Biochemist: A phenylalanine sits in a loop of our target, a bacterial protein with a glycoside hydrolase family 19 catalytic domain, and our minibinder gathers around it.

The target is: MKLSKLTTIPSGVATPISDLNAGQITELQTALVKLGYPAGEIDGKYGHNTRGAWVEFMDDTAPNKDDSSIDADSLNKLQQMLDNAKPDPTHNFTSKQGTIDAIKSECIRQGIGLKTQIAYVLATADHETNHTFKPVTEAYFLPHPDAYLKTHHPESSYYPYYGRGYVQLTWDYNYKKYGKLLGKDLLNHPELALDPEIALFVLVHGFKTGAFTGRKISDYINAHTTDFINARRCINGKNEAQKIADLAKKHLDNL

The starting binder is: MRFVRNVVDKIKEEGFPLTDEEREILELFDDVMDGEVSAESEEVLAKQYKFLALLERYDEKNQ

Backbone model:
Amino acid sequence: MKLSKLTTIPSGVATPISDLNAGQITELQTALVKLGYPAGEIDGKYGHNTRGAWVEFMDDTAPNKDDSSIDADSLNKLQQMLDNAKPDPTHNFTSKQGTIDAIKSECIRQGIGLKTQIAYVLATADHETNHTFKPVTEAYFLPHPDAYLKTHHPESSYYPYYGRGYVQLTWDYNYKKYGKLLGKDLLNHPELALDPEIALFVLVHGFKTGAFTGRKISDYINAHTTDFINARRCINGKNEAQKIADLAKKHLDNL
Amino acid sequence: MRFVRNVVDKIKEEGFPLTDEEREILELFDDVMDGEVSAESEEVLAKQYKFLALLERYDEKNQ
Repeated sequence: MKLSKLTTIPSGVATPISDLNAGQITELQTALVKLGYPAGEIDGKYGHNTRGAWVEFMDDTAPNKDDSSIDADSLNKLQQMLDNAKPDPTHNFTSKQGTIDAIKSECIRQGIGLKTQIAYVLATADHETNHTFKPVTEAYFLPHPDAYLKTHHPESSYYPYYGRGYVQLTWDYNYKKYGKLLGKDLLNHPELALDPEIALFVLVHGFKTGAFTGRKISDYINAHTTDFINARRCINGKNEAQKIADLAKKHLDNL
Repeated sequence: MRFVRNVVDKIKEEGFPLTDEEREILELFDDVMDGEVSAESEEVLAKQYKFLALLERYDEKNQ
């Protein structure tokens, strides 16, 4: 990413971030998000989340400078970090096949790329999304899922941190954990768990590391063993285990 | 999804009294949660509020 709107800031002076125009704030937000700072929505507005992300960037790069302003040195550092960032592969989440391809690619990238492992991850996403391969909220089959969950499950550890994504990321501590791993403010913006790139990372990382239940996909599916029944324990108890195992066999045949 | 499935399971386990229409609604949304019926189907979308009303009627019993 090449900074072009922020580079119009005069050299040799610090400019208050509050003086930046909407195009400059949009560029700043995009840059901070690409570097893993939790800037919130990319909306061209210098709000609470964008300020927090800028403060974190300044704490990392120039802790002795005024964190309410931007100068040429901070801009050069921001550009340097963007230049050193690896380009992410482009995924196509606008189609079911594009999402399937993204899941396969992410499984390979995270080291769970055996065809049997990929098949099970695909089967889980297939089942959890009602075969759409689109990220979903908990209770998506109700007319107003958020309102229902707020009324019936209002505990602050649960609401608004109800299930979202390909694998139903749930609870404040999981939103906080994946927010930190991804450099996204999921605690203040839990709806970001429906972003397909975030939902993709959560799905695959959870299977890789056992982040959901303590059980890893390699505990059940590896080079020596293919246990599609007990692999359900990576996500949940064995509820629906046979149904997802059957889906995994079908996905495996197509790989 | 787990919260609603737990409520549906309790309705069945407790033998909560259901009208014939409510029984059909419960079976439909059980099939949605099992992945046998599309959540985007015209029938499911048309019956979402009736399912919500069933869930609310059960919850009122437990107050």

How do they meet?

Structural biologist: All structures and outcomes here come from computation rather than measurement. The binder has 63 residues, so any higher number belongs to the target. That phenylalanine, Phe141, lies against Val4, Phe29, Val32, Met33, Gln48 and Phe51, drawn from all three binder helices. The loop after helix 2 meets Asn130, His131 and Lys243, while helix 3 runs past Pro143, Tyr148 and His152.

Biochemist: The first trial combines Val32Ala and Leu55Met. Val32 touches Phe141 and makes a backbone hydrogen bond to Asn130; Leu55 rests on Leu142 and Tyr148. What happens?

Structural biologist: Predicted affinity is much lower. Both new residues keep those partners, so the contacts offer little explanation. Alanine may fill the space less well, or flexible methionine may fit more loosely.

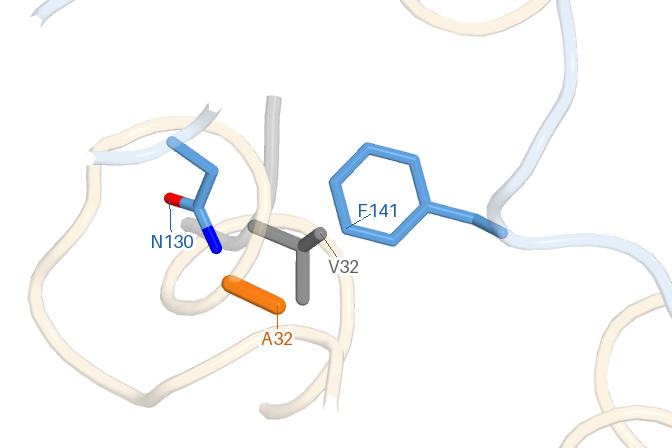
Val32Ala beside Asn130 and Phe141, with the old side chain gray, the new one orange and target residues blue. Dashes in these pictures mark polar contacts in a single prediction; the description keeps to bonds found in a majority of the models.

Biochemist: What about Val4Met with Glu36Asp? Val4 touches Phe141 from helix 1, and Glu36 forms a salt bridge from the loop to Lys243.

Structural biologist: Computed binding is about the same, so neither swap is kept. Aspartate preserves the charge and the bridge. Methionine also reaches Ala139 and Tyr148, without any evident net benefit.

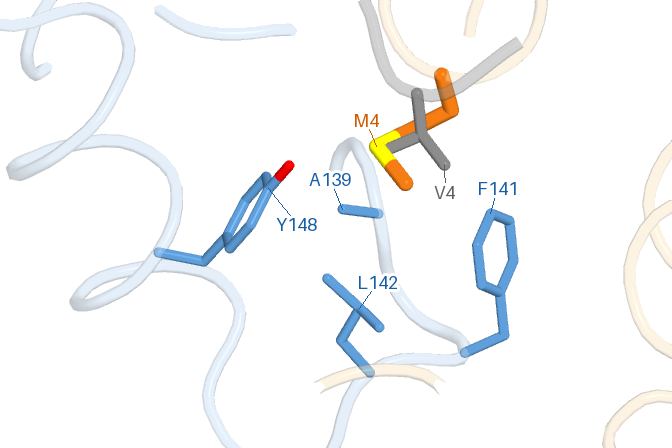
Val4Met with target residues Ala139, Phe141, Leu142 and Tyr148.

Biochemist: Next come Arg5Lys and Glu56Gln. Arg5 pairs with the charge of Glu240, and Glu56, on helix 3, hydrogen-bonds to His152.

Structural biologist: These swaps are expected to reduce affinity greatly. Lys5 only grazes Glu240, Gln56 has no lasting partner, and the bridge to Lys243 shifts from Glu36 to Asp34. Similar side chains apparently cannot reproduce the original polar geometry, though either swap could be responsible.

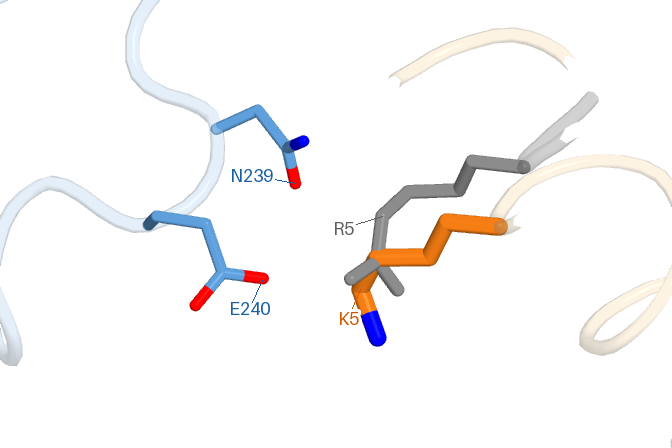
Arg5Lys near the target's Asn239 and Glu240.

Biochemist: And Phe29Trp with Glu36Gln, changing a helix 2 neighbour of Phe141 and the partner of Lys243?

Structural biologist: Computed binding goes down sharply, and the binder cannot be placed reliably. The larger ring might crowd Phe141, and neutral glutamine cannot form a salt bridge, but there are no dependable contacts to check.

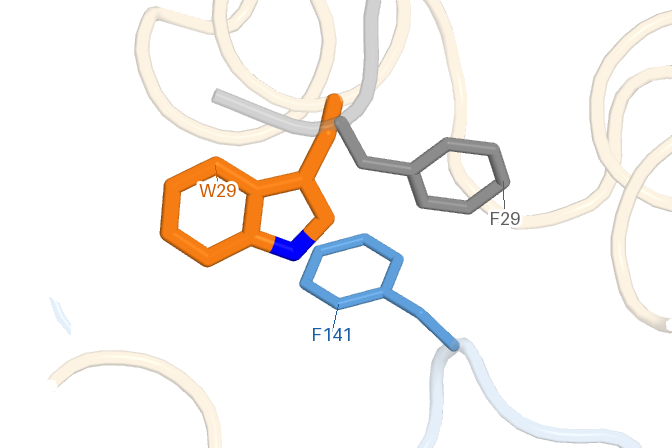
Phe29Trp beside the target's Phe141.

Biochemist: Now Met1Ser and Asp34Ser. Met1 lies on Tyr140. Asp34, ending helix 2, sits near Glu240 and makes a backbone hydrogen bond to Lys243.

Structural biologist: Predicted affinity is higher, and this becomes the parent sequence, on which further swaps are made. Ser1 touches Glu138, and Ser34 keeps the backbone bond. Phe3 moves toward Tyr158, and Arg5 loses its salt bridge. Removing repulsion between Asp34 and Glu240 plausibly helps, although the two swaps are not separated.

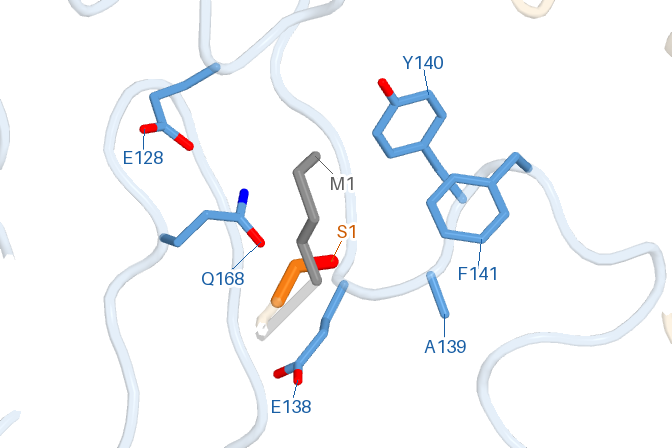
Met1Ser with target residues including Glu138, Tyr140 and Phe141.

Biochemist: How do Tyr49His and Glu56Ser fare on helix 3? Tyr49 lies against Pro143 and His144, hydrogen-bonding to the latter, while Glu56 bonds to His152.

Structural biologist: This is expected to be a weaker binder. His49 retains only Pro143, and Ser56 makes no stable contact. Both side chains are probably too short to reach the target histidines.

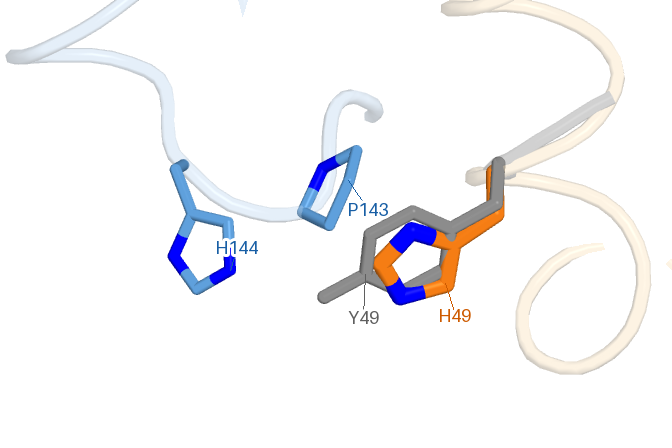
Tyr49His beside the target's Pro143 and His144.

Biochemist: Glu36Arg reverses the charge facing Lys243, and Leu55Val shortens the side chain on Leu142 and Tyr148. What do they do together?

Structural biologist: Predicted affinity is far lower. The salt bridge disappears, Val55 reaches only Tyr148, and Val32 leaves Phe141. Placing arginine near lysine and thinning the hydrophobic contact could both contribute.

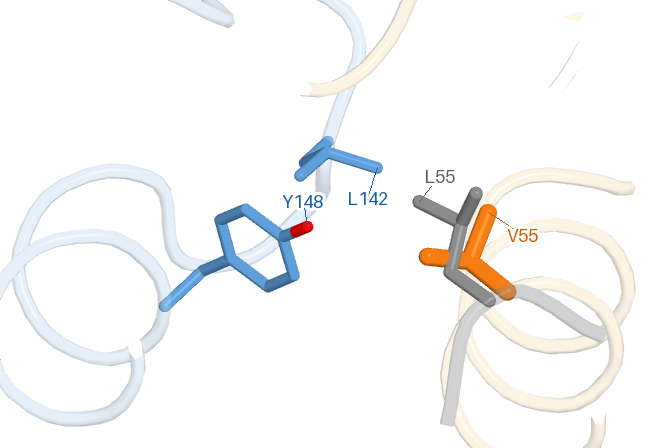
Leu55Val with target residues Leu142 and Tyr148.

Biochemist: Another trial pairs Arg2His with Gln48Phe. Arg2, near the binder's N terminus, hydrogen-bonds to Asn236. Gln48, on helix 3, bonds to the backbone of Phe141 and touches Phe141 and Pro143.

Structural biologist: The pair is expected to reduce affinity substantially, and no trustworthy bound arrangement emerges. Phenylalanine's side chain cannot hydrogen-bond to a backbone as glutamine's amide does, so an anchor may be lost.

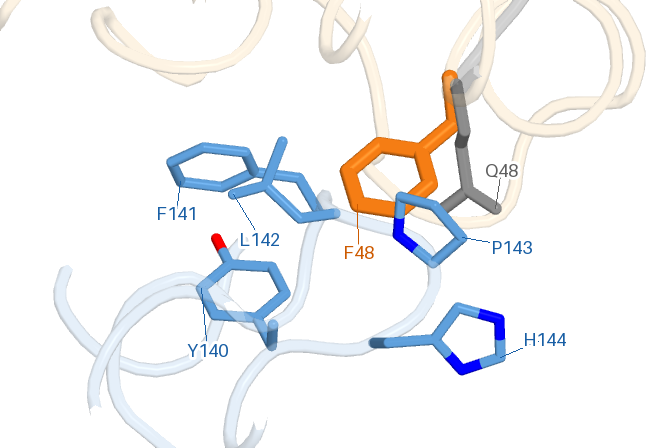
Gln48Phe, with the variant overlaid on the earlier design's pose, beside target residues Tyr140 through His144.

Biochemist: What of Phe3His and Leu52Lys? Phe3 contacts His153 and Tyr158 from helix 1; Leu52 spans Pro143 and Tyr148 from helix 3.

Structural biologist: Computed binding goes down a long way. His3 touches Tyr148, His152 and His153, but Lys52 loses Tyr148, and Glu56 loses its bond to His152. A charged lysine probably suits this patch of rings poorly.

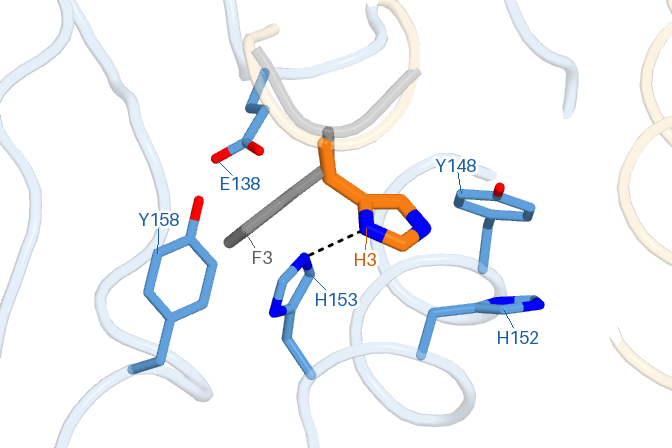
Phe3His among target residues Tyr148, His152, His153 and Tyr158.

Biochemist: Suppose that same Phe3His comes with Glu56Asp, shortening the acid that bonds to His152?

Structural biologist: Predicted affinity is lower than for the parent sequence. His3 gains a hydrogen bond to Tyr148, but Asp56 has no consistent partner. This suggests that position 56 needs reach and that charge alone is insufficient, though His3 may share the cost.

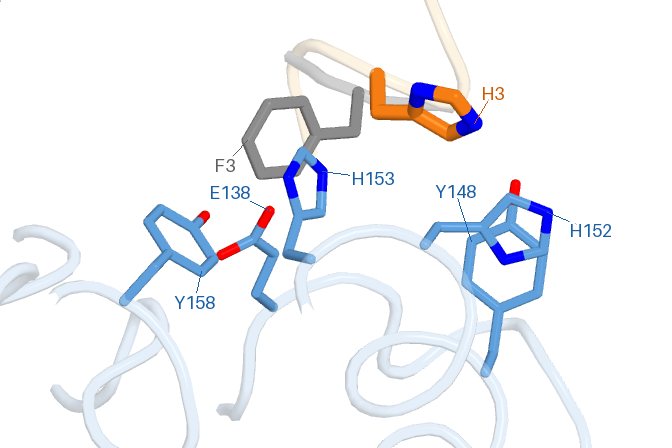
Phe3His near the target's Glu138, Tyr148, His152 and His153.

Biochemist: Then there is Arg2His with Glu42Pro. Arg2 lies against Asn236 and bonds to it, whereas Glu42, early in helix 3, has no regular target contact.

Structural biologist: These swaps are expected to enhance affinity, and both join the parent sequence. His2 keeps the hydrogen bond, and Pro42 stays off the target. Phe3 gains a backbone bond to Glu138 and trades Tyr158 for Tyr148 and His152. Proline might stiffen the start of the helix, but neither swap can claim the gain alone. Since His2 is tolerated here, Gln48Phe looks the likelier cause of the earlier loss.

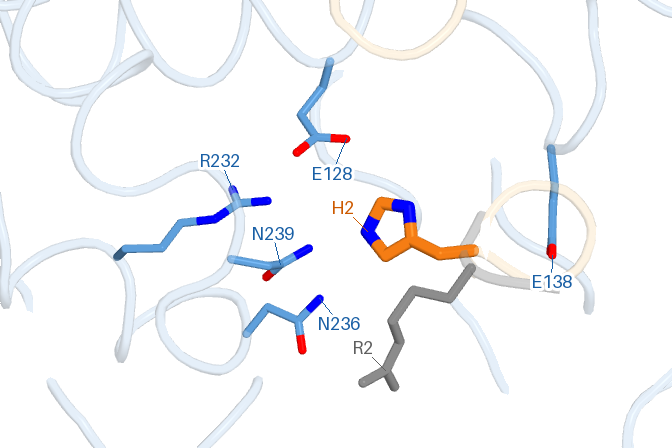
Arg2His with target residues including Glu138, Arg232 and Asn236.

Biochemist: How about Val32Tyr and Asp59Leu? Val32 meets Asn130 and Phe141, and Asp59, late in helix 3, hydrogen-bonds to His152.

Structural biologist: A much weaker binder is expected. Tyr32 touches Tyr140 and Phe141 but loses the backbone bond to Asn130. Leu59 touches His152 without bonding, and Phe3 loses its bond to Glu138. The bulky tyrosine may push helix 2 out of position.

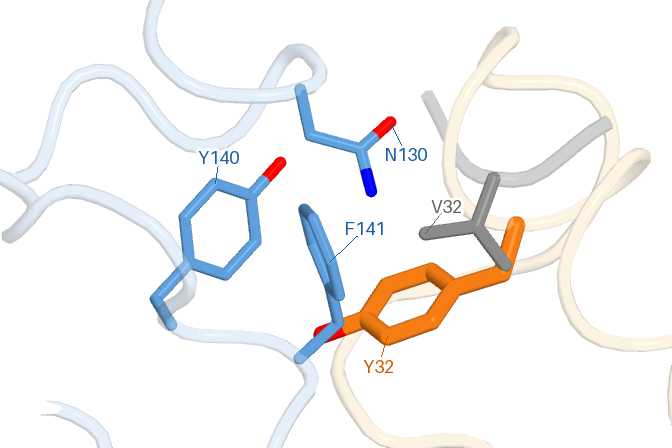
Val32Tyr beside the target's Asn130, Tyr140 and Phe141.

Biochemist: And Ser1Leu with Asp59Tyr? In this parent sequence Ser1 has a backbone hydrogen bond to Tyr158, and Asp59 still holds His152.

Structural biologist: Predicted affinity is essentially unchanged, so the parent sequence stays. Leu1 contacts Tyr158, Thr170 and Trp171, while Tyr59 bonds to Tyr148 and lies against it and His152. Phe3 loses those two rings, which may offset the gains.

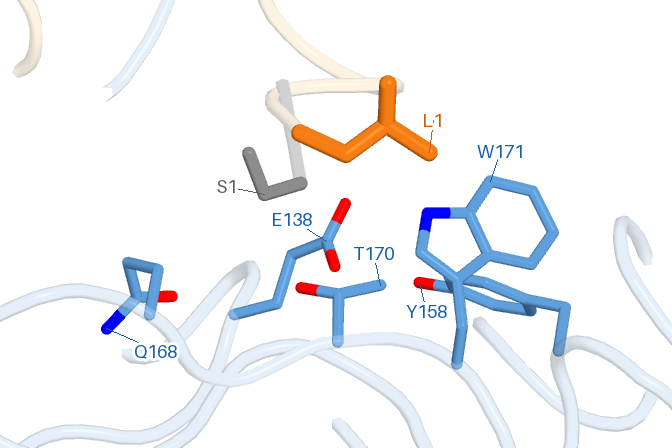
Ser1Leu with target residues including Tyr158, Thr170 and Trp171.

Biochemist: Consider Phe3Gln and Asp59His. Phe3 touches Tyr148, His152 and His153 and has its backbone bond to Glu138; Asp59 bonds to His152.

Structural biologist: Computed binding goes up, and both swaps are carried forward. Gln3 keeps the backbone bond and settles against His153 and Tyr158. His59 hydrogen-bonds to Tyr148 and contacts both it and His152, and Glu56 now also rests against His152. Positions 3 and 59 may be sharing this aromatic surface more effectively.

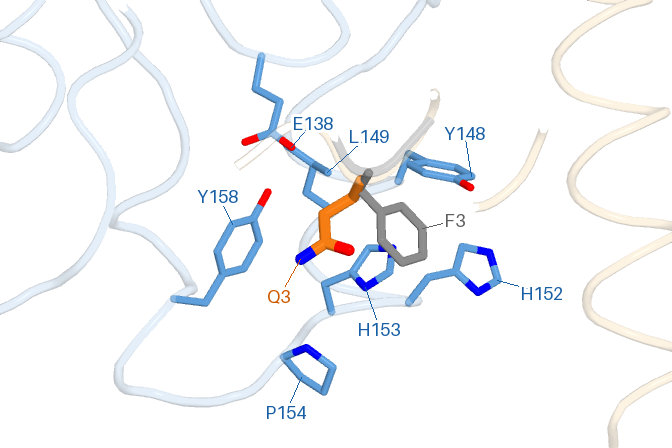
Phe3Gln near the target's Glu138, Tyr148, His152, His153 and Tyr158.

Biochemist: What follows from Ser1Asn and Gln48Leu? Ser1 now touches Thr170, and Gln48 holds the Phe141 backbone while touching Pro143.

Structural biologist: Predicted affinity is far lower, with no convincing placement of the binder. Leucine is close to glutamine in size but lacks its amide. Both trials removing that amide end this way, which points to the hydrogen bond, although each includes another swap.

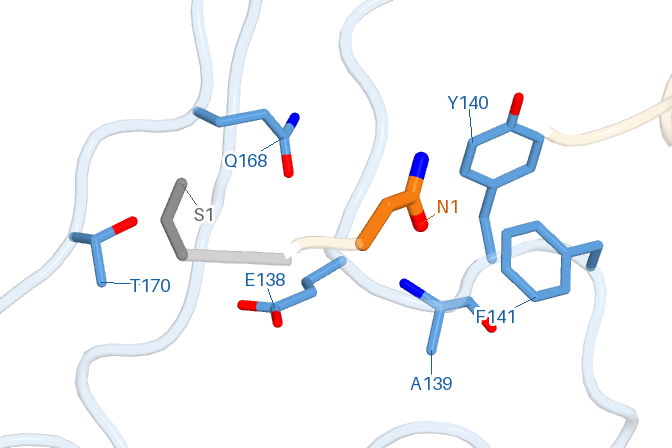
Ser1Asn, with the variant superimposed on the earlier design's pose, near target residues Glu138, Gln168 and Thr170.

Biochemist: Take Val32Asn with Tyr49Met. Val32 still meets Asn130 and Phe141, and Tyr49 meets Pro143 and His144.

Structural biologist: Together they are expected to reduce affinity markedly. Asn32 loses both partners, and Met49 keeps only Pro143. The bond from Gly35 to His131 and the Glu36 salt bridge also vanish. A polar residue beside Phe141 may unsettle the adjoining binder loop.

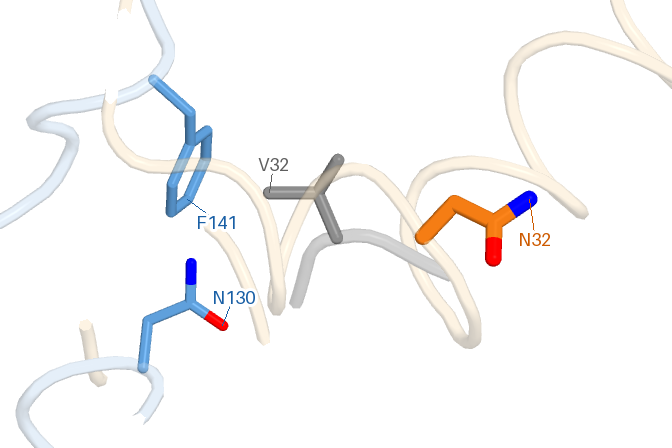
Val32Asn with target residues Asn130 and Phe141.

Biochemist: What about Ser1His, at the Thr170 contact, with Phe29Ile, against Phe141?

Structural biologist: Computed binding goes down. His1 merely brushes Glu138, while Ile29 still touches Phe141. Isoleucine may cover that ring less well than phenylalanine, but the contacts do not settle the cause.

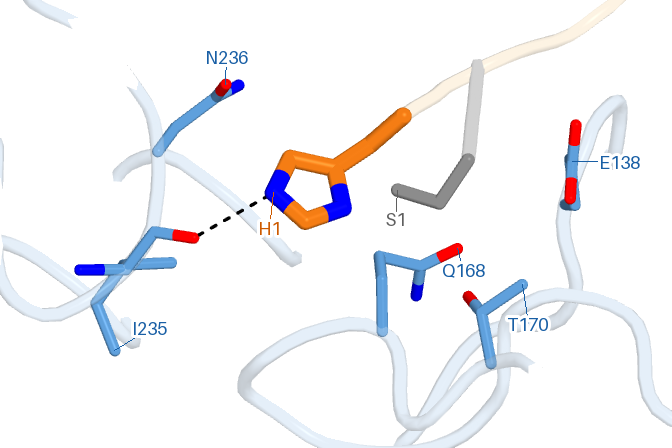
Ser1His near target residues including Glu138, Thr170 and Asn236.

Biochemist: And Phe29Val with Glu56Thr, shrinking the neighbour of Phe141 and the hydrogen-bond partner of His152?

Structural biologist: This is expected to be a far weaker binder. Val29 still contacts Phe141, but Thr56 scarcely reaches His152, and Ser34 loses its backbone bond to Lys243. Both replacements are probably too short for their sites.

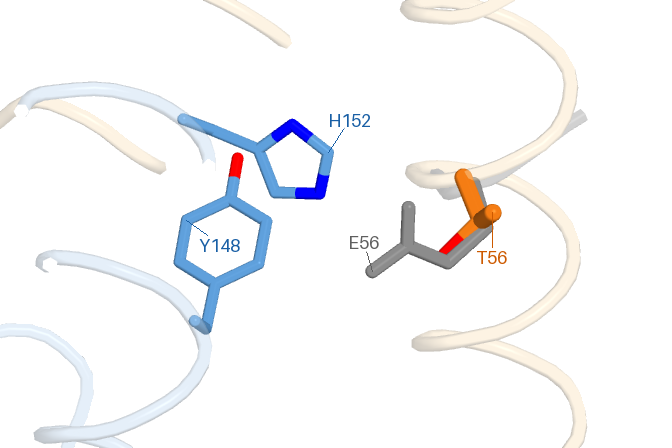
Glu56Thr beside the target's Tyr148 and His152.

Biochemist: Which design comes out best overall?

Structural biologist: The one carrying Met1Ser, Arg2His, Phe3Gln, Asp34Ser, Glu42Pro and Asp59His. Its predicted affinity is much higher than the starting binder's, and its interface is modelled with confidence.

Its sequence is: SHQVRNVVDKIKEEGFPLTDEEREILELFDDVMSGEVSAESPEVLAKQYKFLALLERYHEKNQ

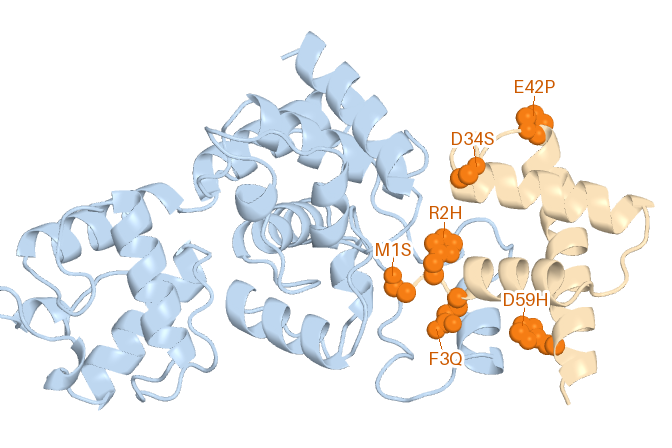
The final complex, with the target pale blue, the binder pale orange and side chains that differ from the start as orange spheres.

Biochemist: So what does this target want from a binder?

Structural biologist: Because the swaps come in pairs, each preference is an inference. The predictions favor a hydrophobic cradle for Phe141, built from Val4, Phe29, Val32, Met33 and Phe51, with Gln48's amide bonding to the target backbone. Along helix 3, they favor leucines at 52 and 55 against Leu142, Pro143 and Tyr148, flanked by side chains that can reach and hydrogen-bond: Tyr49 to His144, Glu56 to His152 and His59 to Tyr148.

Around the binder loop, they favor intact backbone bonds to Asn130 and His131, an acid at 36 for Lys243, and a neutral serine at 34 near Glu240. The N terminus seems more adaptable, though extra contacts there need not raise predicted affinity. The changes to avoid, by these predictions, are resizing Phe29 or Val32, making 32 polar, putting a charge at 52, removing the acid at 36, and giving up the side-chain hydrogen bonds at 48, 49 and 56.